User: What surface does this minibinder cover on its target, a Gordonia acetyltransferase, or possibly one domain of it?

Target: MIAGVEYAISRSGHPALLRQVTEQLAFAAPRPWIEADNATAISLMASRILIRPHNNPTFPPNVAIQYFDLGRTPPLHLGEVGTARDIATLDTPTILSHSITLAGALSRDEGTYLHHGQQLHIRRSQLSYTTDTGNTYLSILTSTSRAADWQNLNTEFTTIEQLWFDSTITTPLGTTP

Starting binder: MTEKEKEKEKLKKELARLYAKMMLELLPEFIAYSASGDDEKKEEFKKEFDKYYEKAKKIIEKL

In silico complex, binder last:
């Protein structure tokens, strides 16, 4: 489930549109992370996909970044949306944390779930904001690894999350220099 | 509620389902196969992903 998208579509009647945000995400993937080529990320409905190579060939740690254009939908209050349900509807989920900050504009959800019998650890950070053109966006960063790998990678995931947050709030969509 | 409004609500629910299927179920598998270098499975999942993406685009056109 993508609760923020369902909420916006249901309340506004406008379709949620995936947008490519490539130039405004002006941060380099921190070493040793690599980035999927842009055409691959676009075809998978993501603006960027970062992958940590050589750690585990069966499920490599990864980060996917996506942007939804919600049109003239009022800014989302992610506490009212109930974003933890995105994890709660997965297979055999455990919710580890749910937090709402920035007056409802930022949510962070963390948990585990089963994927083909493998326990995965997931953290989803979601940011609602309005552009200069008056459109509301929802940006979603999803960090995933095997549960056994997460503790060693948590600092790296947090670094990428901070880069995503900083680049998103300082380079809003729809602006040109 | 009119029949047009009922059909629009069905389309909205289906769109949300398709996005969830693609992003939470299919995308992680594609990333795993891409990193392992299994080009055949990567192409198989990409084809499945594109099928759902085209369905989502058609629903958006109706909304």
């Amino acid at each position: 489930m993508i609760a923020g998208v369902e909420y916006a579509i249901s309340r506004s009647g406008h379709p949620a549109l995936l947008r490519q945000v490539t130039e405004q995400l002006a941060f380099a993937a921190p070493r040793p992370w690599i980035e999927a080529d842009n055409a691959t990320a676009i075809s998978l409905m993501a603006s960027r996909i970062l992958i940590r190579p050589h750690n585990n060939p069966t499920f490599p740690p990864n980060v996917a970044i996506q942007y939804f254009d919600l049109g003239r939908t009022p800014p989302l209050h992610l506490g009212e949306v109930g974003t933890a349900r995105d994890i709660a509807t997965l297979d055999t989920p455990t919710i580890l944390s749910h937090s709402i900050t920035l007056a409802g504009a930022l949510s962070r959800d963390e948990g585990t779930y089963l994927h083909h019998g493998q326990q995965l650890h997931i953290r989803r950070s979601q940011l609602s904001y309005t552009t200069d053109t008056g459109n509301t966006y929802l940006s979603i960063l999803t960090s995933t690894s095997r549960a056994a790998d997460w503790q060693n990678l948590n600092t790296e995931f947090t670094t990428i999350e901070q880069l995503w947050f900083d680049s998103t709030i300082t380079t809003p969509l729809g602006t040109t220099p | 509620m009119t029949e047009k409004e009922k059909e629009k609500e069905k389309l909205k629910k289906e769109l949300a389902r398709l996005y969830a299927k693609m992003m939470l179920e299919l995308l992680p598998e594609f990333i795993a196969y891409s990193a392992s270098g299994d080009d055949e499975k990567k192409e198989e999942f990409k084809k499945e992903f594109d099928k759902y993406y085209e369905k989502a685009k058609k629903i958006i056109e109706k909304l």

Advisor: Its first helix stretches from the target's Met1 and Ile9, across Phe68 and Leu44, to loops bearing Phe59 and His115. Its second helix meets target Ser43, Leu44, Met45, Pro15 and Leu17. All structures and outcomes here are model predictions rather than experimental results.

User: How would glutamine in place of Glu29 and tyrosine in place of Phe30 change the binder's engagement?

Advisor: They strengthen predicted engagement, making this the baseline, the best design so far. Position 29 still hydrogen-bonds to target His116, and position 30 still rests on target Leu44. Losing a charge or adding a hydroxyl may help, but the contacts don't explain the gain.

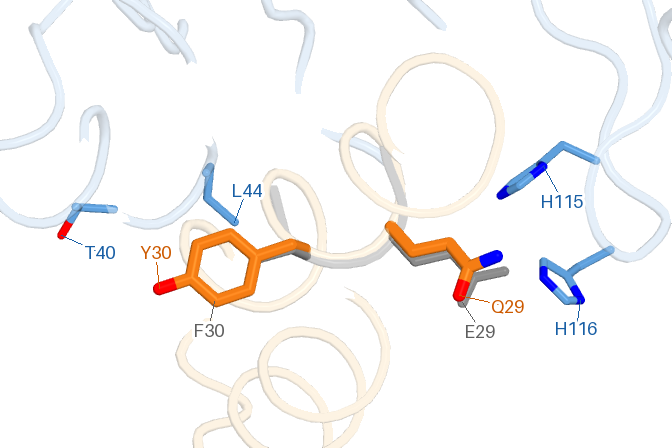
Glutamine in place of Glu29 and tyrosine in place of Phe30, old side chains gray and new orange, with target Leu44 and His116 in blue. In every panel, a dashed line is a polar contact in that particular model; some don't hold up in repeat predictions, and the text doesn't count them.

User: How does valine in place of Ala32 change affinity?

Advisor: Predicted affinity is about unchanged, so the baseline stays. Either side chain lies against target Phe59, and the extra bulk brings no evident benefit.

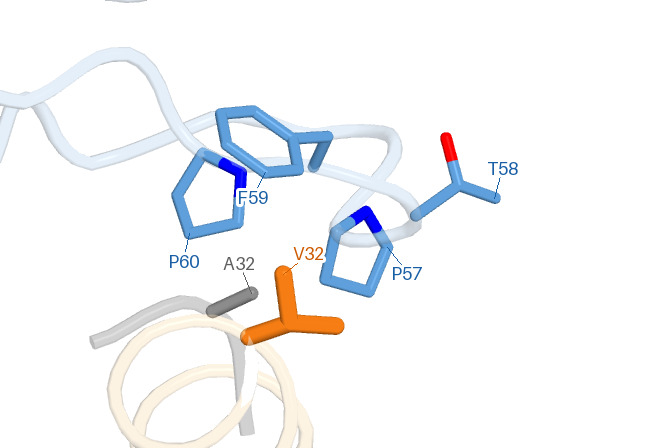
Valine in place of Ala32, with target Phe59 and Pro60.

User: Would asparagine in place of Ala20, glutamine in place of Met23 and alanine in place of Phe45 hurt binding?

Advisor: No, they're predicted to help greatly, and all three carry forward. The binder shifts, and its position 20 trades target Met1 for Val5 and a hydrogen bond to Asp86. Position 23 leaves target Ile2, Leu18 and Phe68, keeps Gln66 and bonds to Arg124. Position 45 has no stable contact either way. Amides plausibly suit those charged partners, though no mutation is isolated.

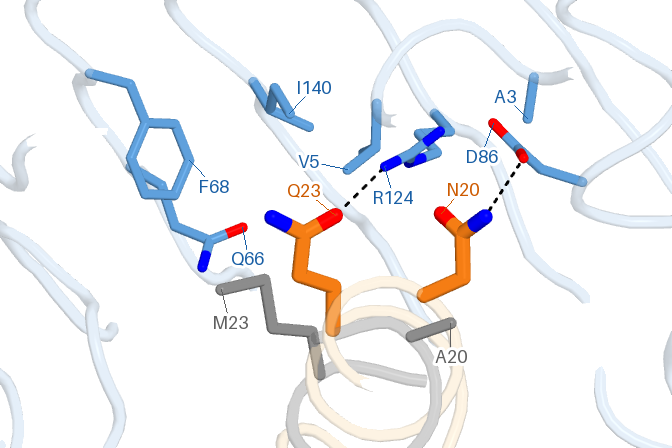
Asparagine in place of Ala20 and glutamine in place of Met23, with target Gln66, Asp86 and Arg124.

User: What is the expected affinity change with tyrosine in place of Ala32 and tryptophan in place of Phe49?

Advisor: A large predicted decrease, so neither is kept. The original residues touch target Phe59 and the Leu44–Met45 pair, respectively. Bigger rings may crowd these spots, but the variant has no reliable placement to inspect.

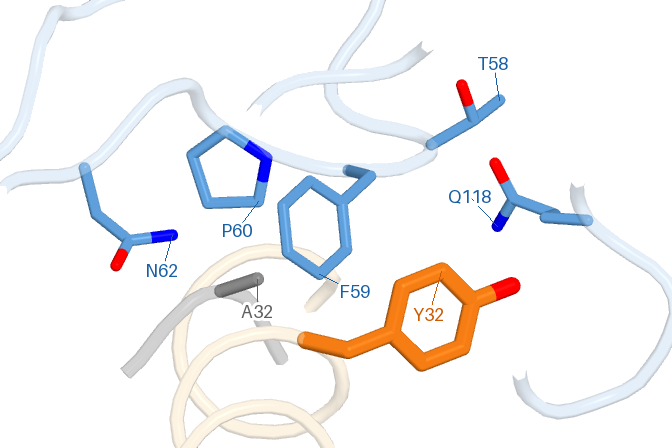
Tyrosine in place of Ala32, with target Phe59 and Pro60.

User: How would histidines in place of Ala16 and Phe49 change the binder's engagement?

Advisor: Modelled engagement weakens sharply, and the baseline holds. Binder Ala16 sits against target Val5 and Glu6, where a ring may not fit, and histidine is more polar than the phenylalanine covering target Leu44. The new contacts are too uncertain to read.

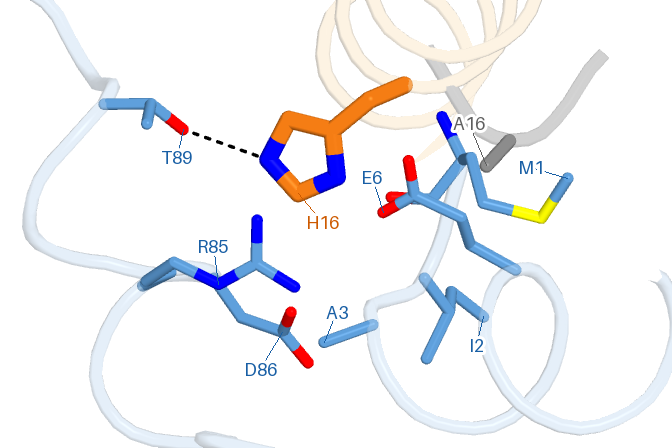
Histidine in place of binder Ala16, with target Ile2 and Glu6.

User: How do methionine in place of Glu25 and tryptophan in place of Ile31 change affinity?

Advisor: They lower predicted affinity greatly and are dropped. Binder Glu25 touches target Leu90, while binder Ile31 nestles among target Ile49, Ile51 and Asn62. Tryptophan may overfill that space, although no dependable arrangement emerges.

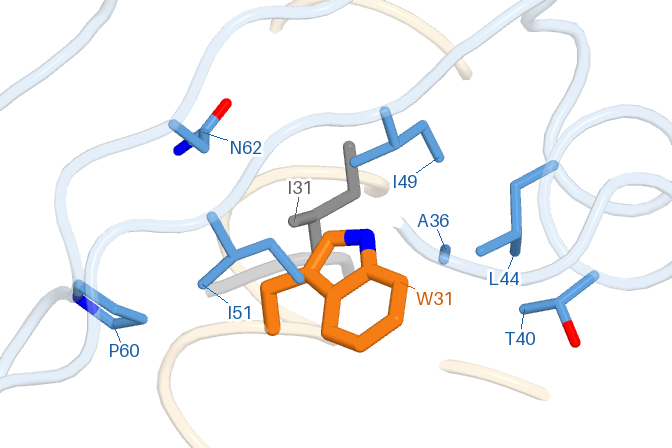
Tryptophan in place of Ile31, with target Ile49, Ile51 and Asn62.

User: Would leucine in place of Tyr30 and glutamine in place of Tyr33 hurt how the binder sticks?

Advisor: Yes, they're predicted to hurt badly, so both tyrosines stay. The first covers target Leu44; the second touches target Phe59 and hydrogen-bonds to His115. Losing either ring could matter, but where this variant sits is unclear.

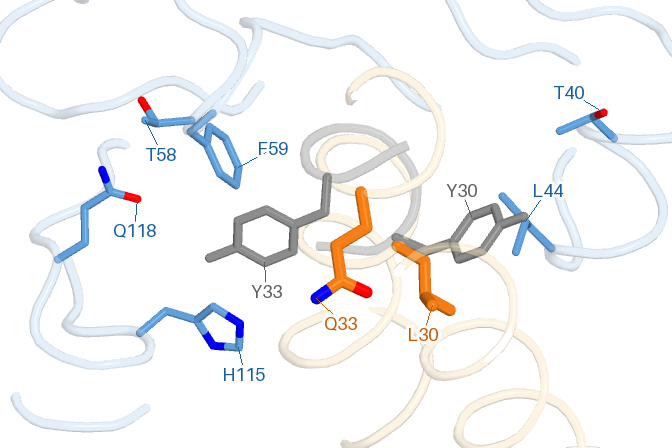
Leucine in place of Tyr30 and glutamine in place of Tyr33, with target Leu44, Phe59 and His115.

User: What affinity change is expected from threonine in place of Leu27?

Advisor: A predicted increase, giving a new baseline. Leucine leans on target Leu44 and Ala64, whereas threonine hydrogen-bonds to target Gln66. Binder Gln23 now bonds to that glutamine too, and binder Tyr19 regains a bond to the backbone of target Ala16. A small polar residue seems to let this network form.

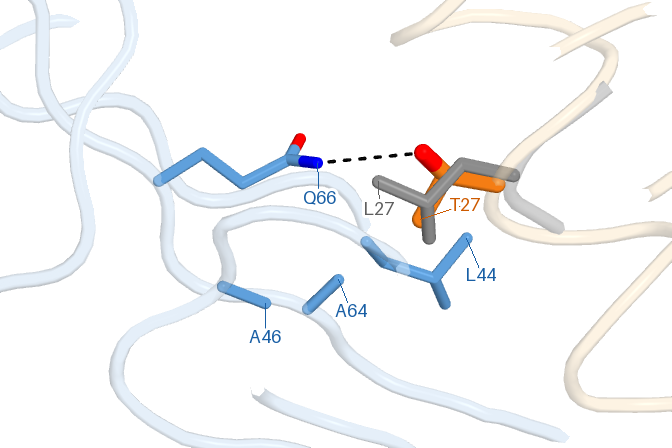
Threonine in place of Leu27, with target Leu44, Ala64 and Gln66.

User: How would alanine in place of Gln29 change engagement?

Advisor: Computed engagement stays about level, so this step leaves the baseline alone. Alanine still touches target His115 but loses the hydrogen bond. Binder Glu25 picks one up with that histidine, perhaps compensating.

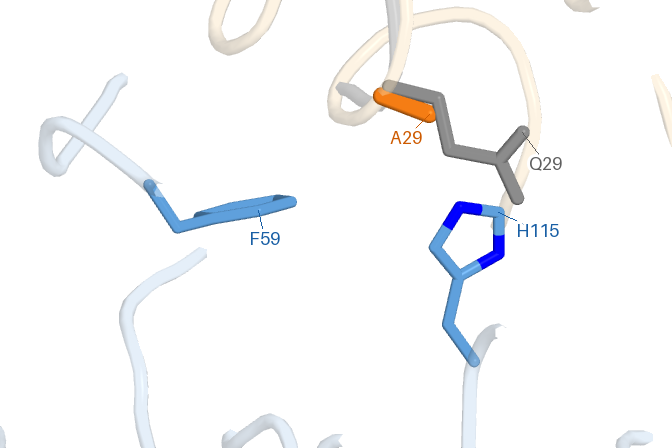
Alanine in place of Gln29, with target Phe59 and His115.

User: How does affinity change if that mutation joins alanine in place of Ser36, leucine in place of Glu48 and valine in place of Ile59?

Advisor: Predicted affinity rises, and all four enter the baseline. Position 29 again touches target His115 without bonding, and position 36 now reaches target Thr58 as well as Pro60. Positions 48 and 59 make no lasting contact before or after. The alanines may stabilize the helix, but credit belongs to the set.

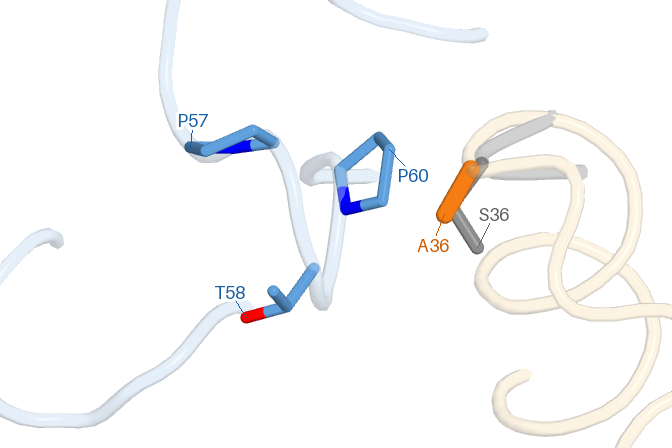
Alanine in place of Ser36, with target Thr58 and Pro60.

User: Would histidine in place of Gln23, tyrosine in place of Lys46 and serine in place of Phe49 hurt binding?

Advisor: Yes, the predicted loss is large, and none is kept. Histidine retains the bond to target Gln66 but loses the one to Arg124. Positions 46 and 49 let go of target Ser43 and Leu44, so both helices may contribute.

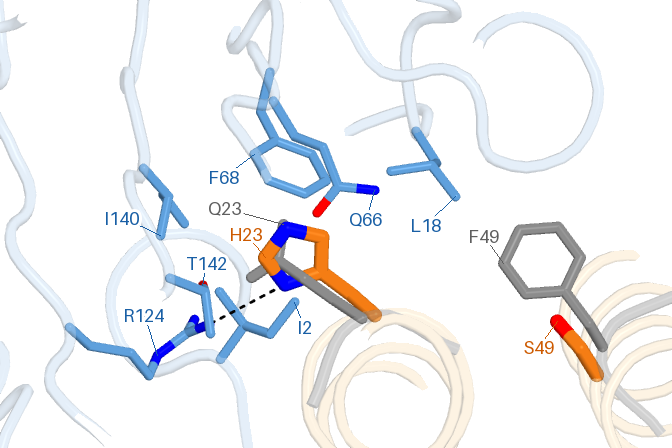
Histidine in place of Gln23 and serine in place of Phe49, with target Gln66 and Arg124.

User: What is the expected affinity change with phenylalanine in place of Gln23, glycine in place of Pro28 and glutamate in place of Ala32?

Advisor: A steep predicted decrease, so the baseline stands. Phenylalanine reaches target Leu18, Met45 and Phe68 but forfeits bonds to Gln66 and Arg124. Glycine loses proline's contacts with target Asn62 and Thr144 and may loosen the helix. Glutamate's new bonds to target His115, His116 and Gln118 apparently cannot compensate.

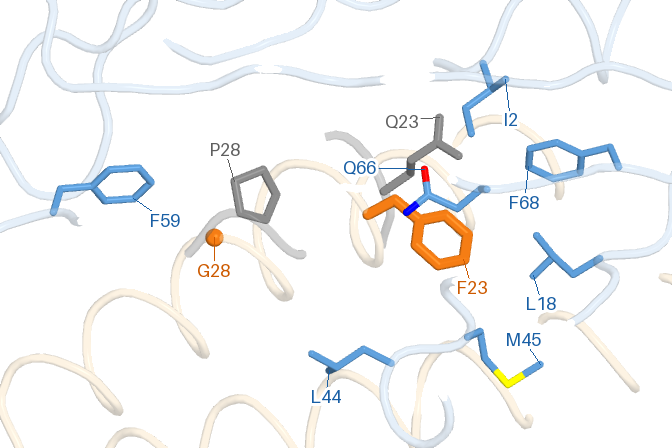
Phenylalanine in place of Gln23 and glycine in place of Pro28, with target Phe59, Gln66 and Phe68.

User: How would isoleucine in place of Ala16 and glutamate in place of Ala36 change the binder's engagement?

Advisor: Predicted engagement is much weaker, so both alanines remain. Position 16 loses target Val5 and a backbone-to-backbone bond with Ile2, suggesting that bulk holds the chains apart. Glutamate gains a bond to target Phe59's backbone, but could still share the blame.

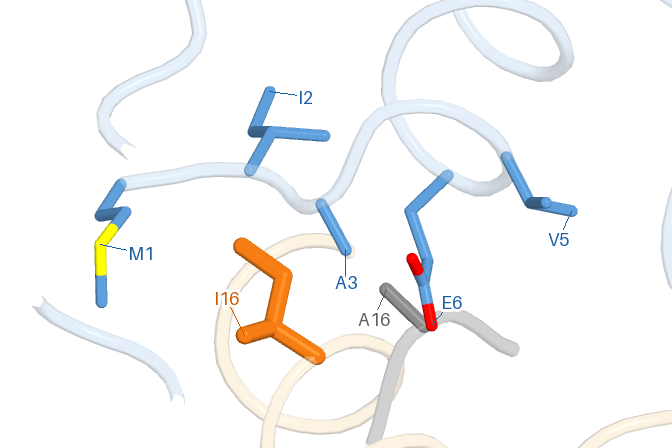
Isoleucine in place of binder Ala16, with target Ile2, Val5 and Glu6.

User: How does glutamine in place of Tyr33, alone, change affinity?

Advisor: It lowers computed affinity sharply and is discarded. Tyrosine hydrogen-bonds to target His115, while glutamine finds no consistent partner. The long, rigid ring probably positions its hydroxyl in a way glutamine cannot imitate.

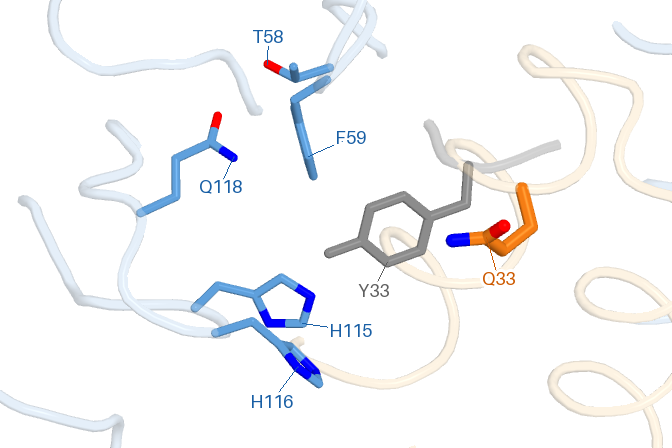
Glutamine in place of Tyr33, with target Phe59 and His115.

User: Would arginines in place of Lys12 and Lys46, asparagine in place of Pro28 and methionine in place of Phe49 hurt binding?

Advisor: Yes, they're predicted to hurt severely, leaving the baseline unchanged. Position 12 loses its bond to target Ser10, and position 28 swaps a backbone bond to target Asn62 for a bond to Tyr113. Position 46 now only grazes target Ser43, though methionine keeps contact with Leu44. No single cause can be separated out.

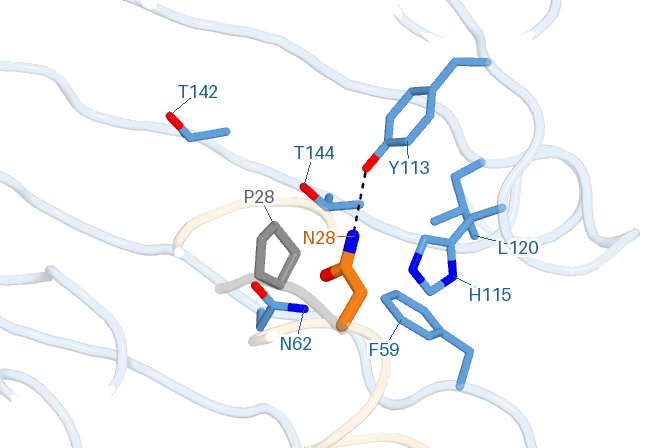
Asparagine in place of Pro28, with target Asn62 and Tyr113.

User: What affinity change is expected from glutamine in place of Glu44?

Advisor: None to speak of is predicted, so glutamate stays. It only brushes target His116, and glutamine makes no persistent contact, so this charge seems peripheral.

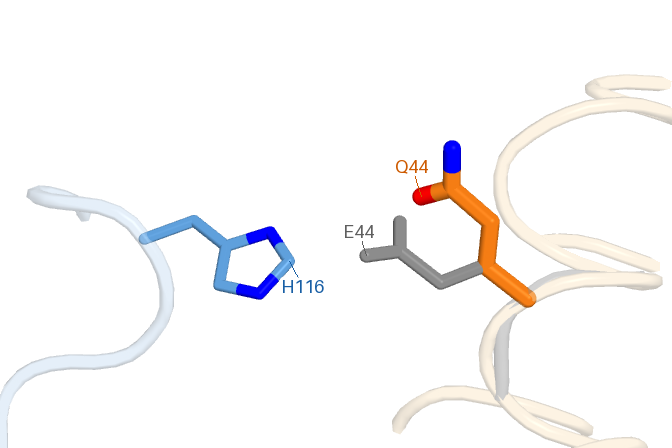
Glutamine in place of Glu44, with target His116.

User: How would valine in place of Tyr19, tryptophan in place of Glu25 and serine in place of Lys46 change engagement?

Advisor: Modelled engagement falls greatly, and none carries forward. Binder Tyr19 touches target Ile2, Val5 and Phe68 and bonds to the backbone of target Ala16 and Leu18, which valine's side chain cannot do. The other two original residues make lighter contacts. Losing tyrosine is a plausible cause, but the variant cannot be placed reliably.

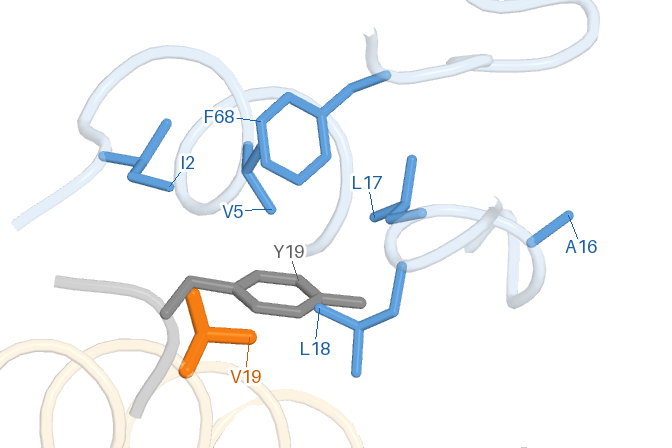
Valine in place of Tyr19, with target Ala16, Leu18 and Phe68.

User: Which design comes out best?

Advisor: The current baseline, predicted to bind far better than the start: MTEKEKEKEKLKKELARLYNKMQLELTPAYIAYSAAGDDEKKEEAKKLFDKYYEKAKKVIEKL

It carries Asn20, Gln23, Thr27, Ala29, Tyr30, Ala36, Ala45, Leu48 and Val59.

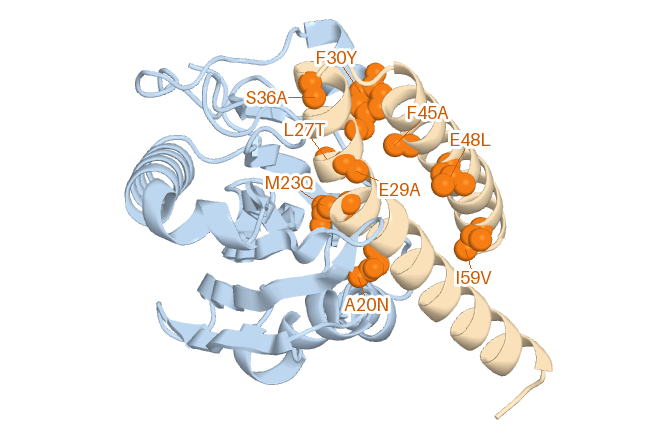
The whole final complex, target pale blue and binder pale orange, with side chains that differ from the start as orange spheres.

User: What does this target want from a binder?

Advisor: The predictions favor a polar center: binder Asn20, Gln23 and Thr27 hydrogen-bonding with the target's Asp86, Thr89, Arg124 and Gln66. They favor tyrosine at 33 for target His115, and probably at 19 for the backbone around target Leu18. Nonpolar contacts come from binder Leu24 on target Leu90 and Ile122, binder Ile31 on target Ile49 and Ile51, and binder Tyr30 and Phe49 on target Leu44. Small residues suit binder positions 16, 32 and 36, with valine tolerated at 32.

They argue against glutamine at 33. Less certainly, because those mutations come in groups, they disfavor bulk at 16, rings at 23, 31 or 32, and replacing binder Tyr19, Pro28, Lys46 or Phe49.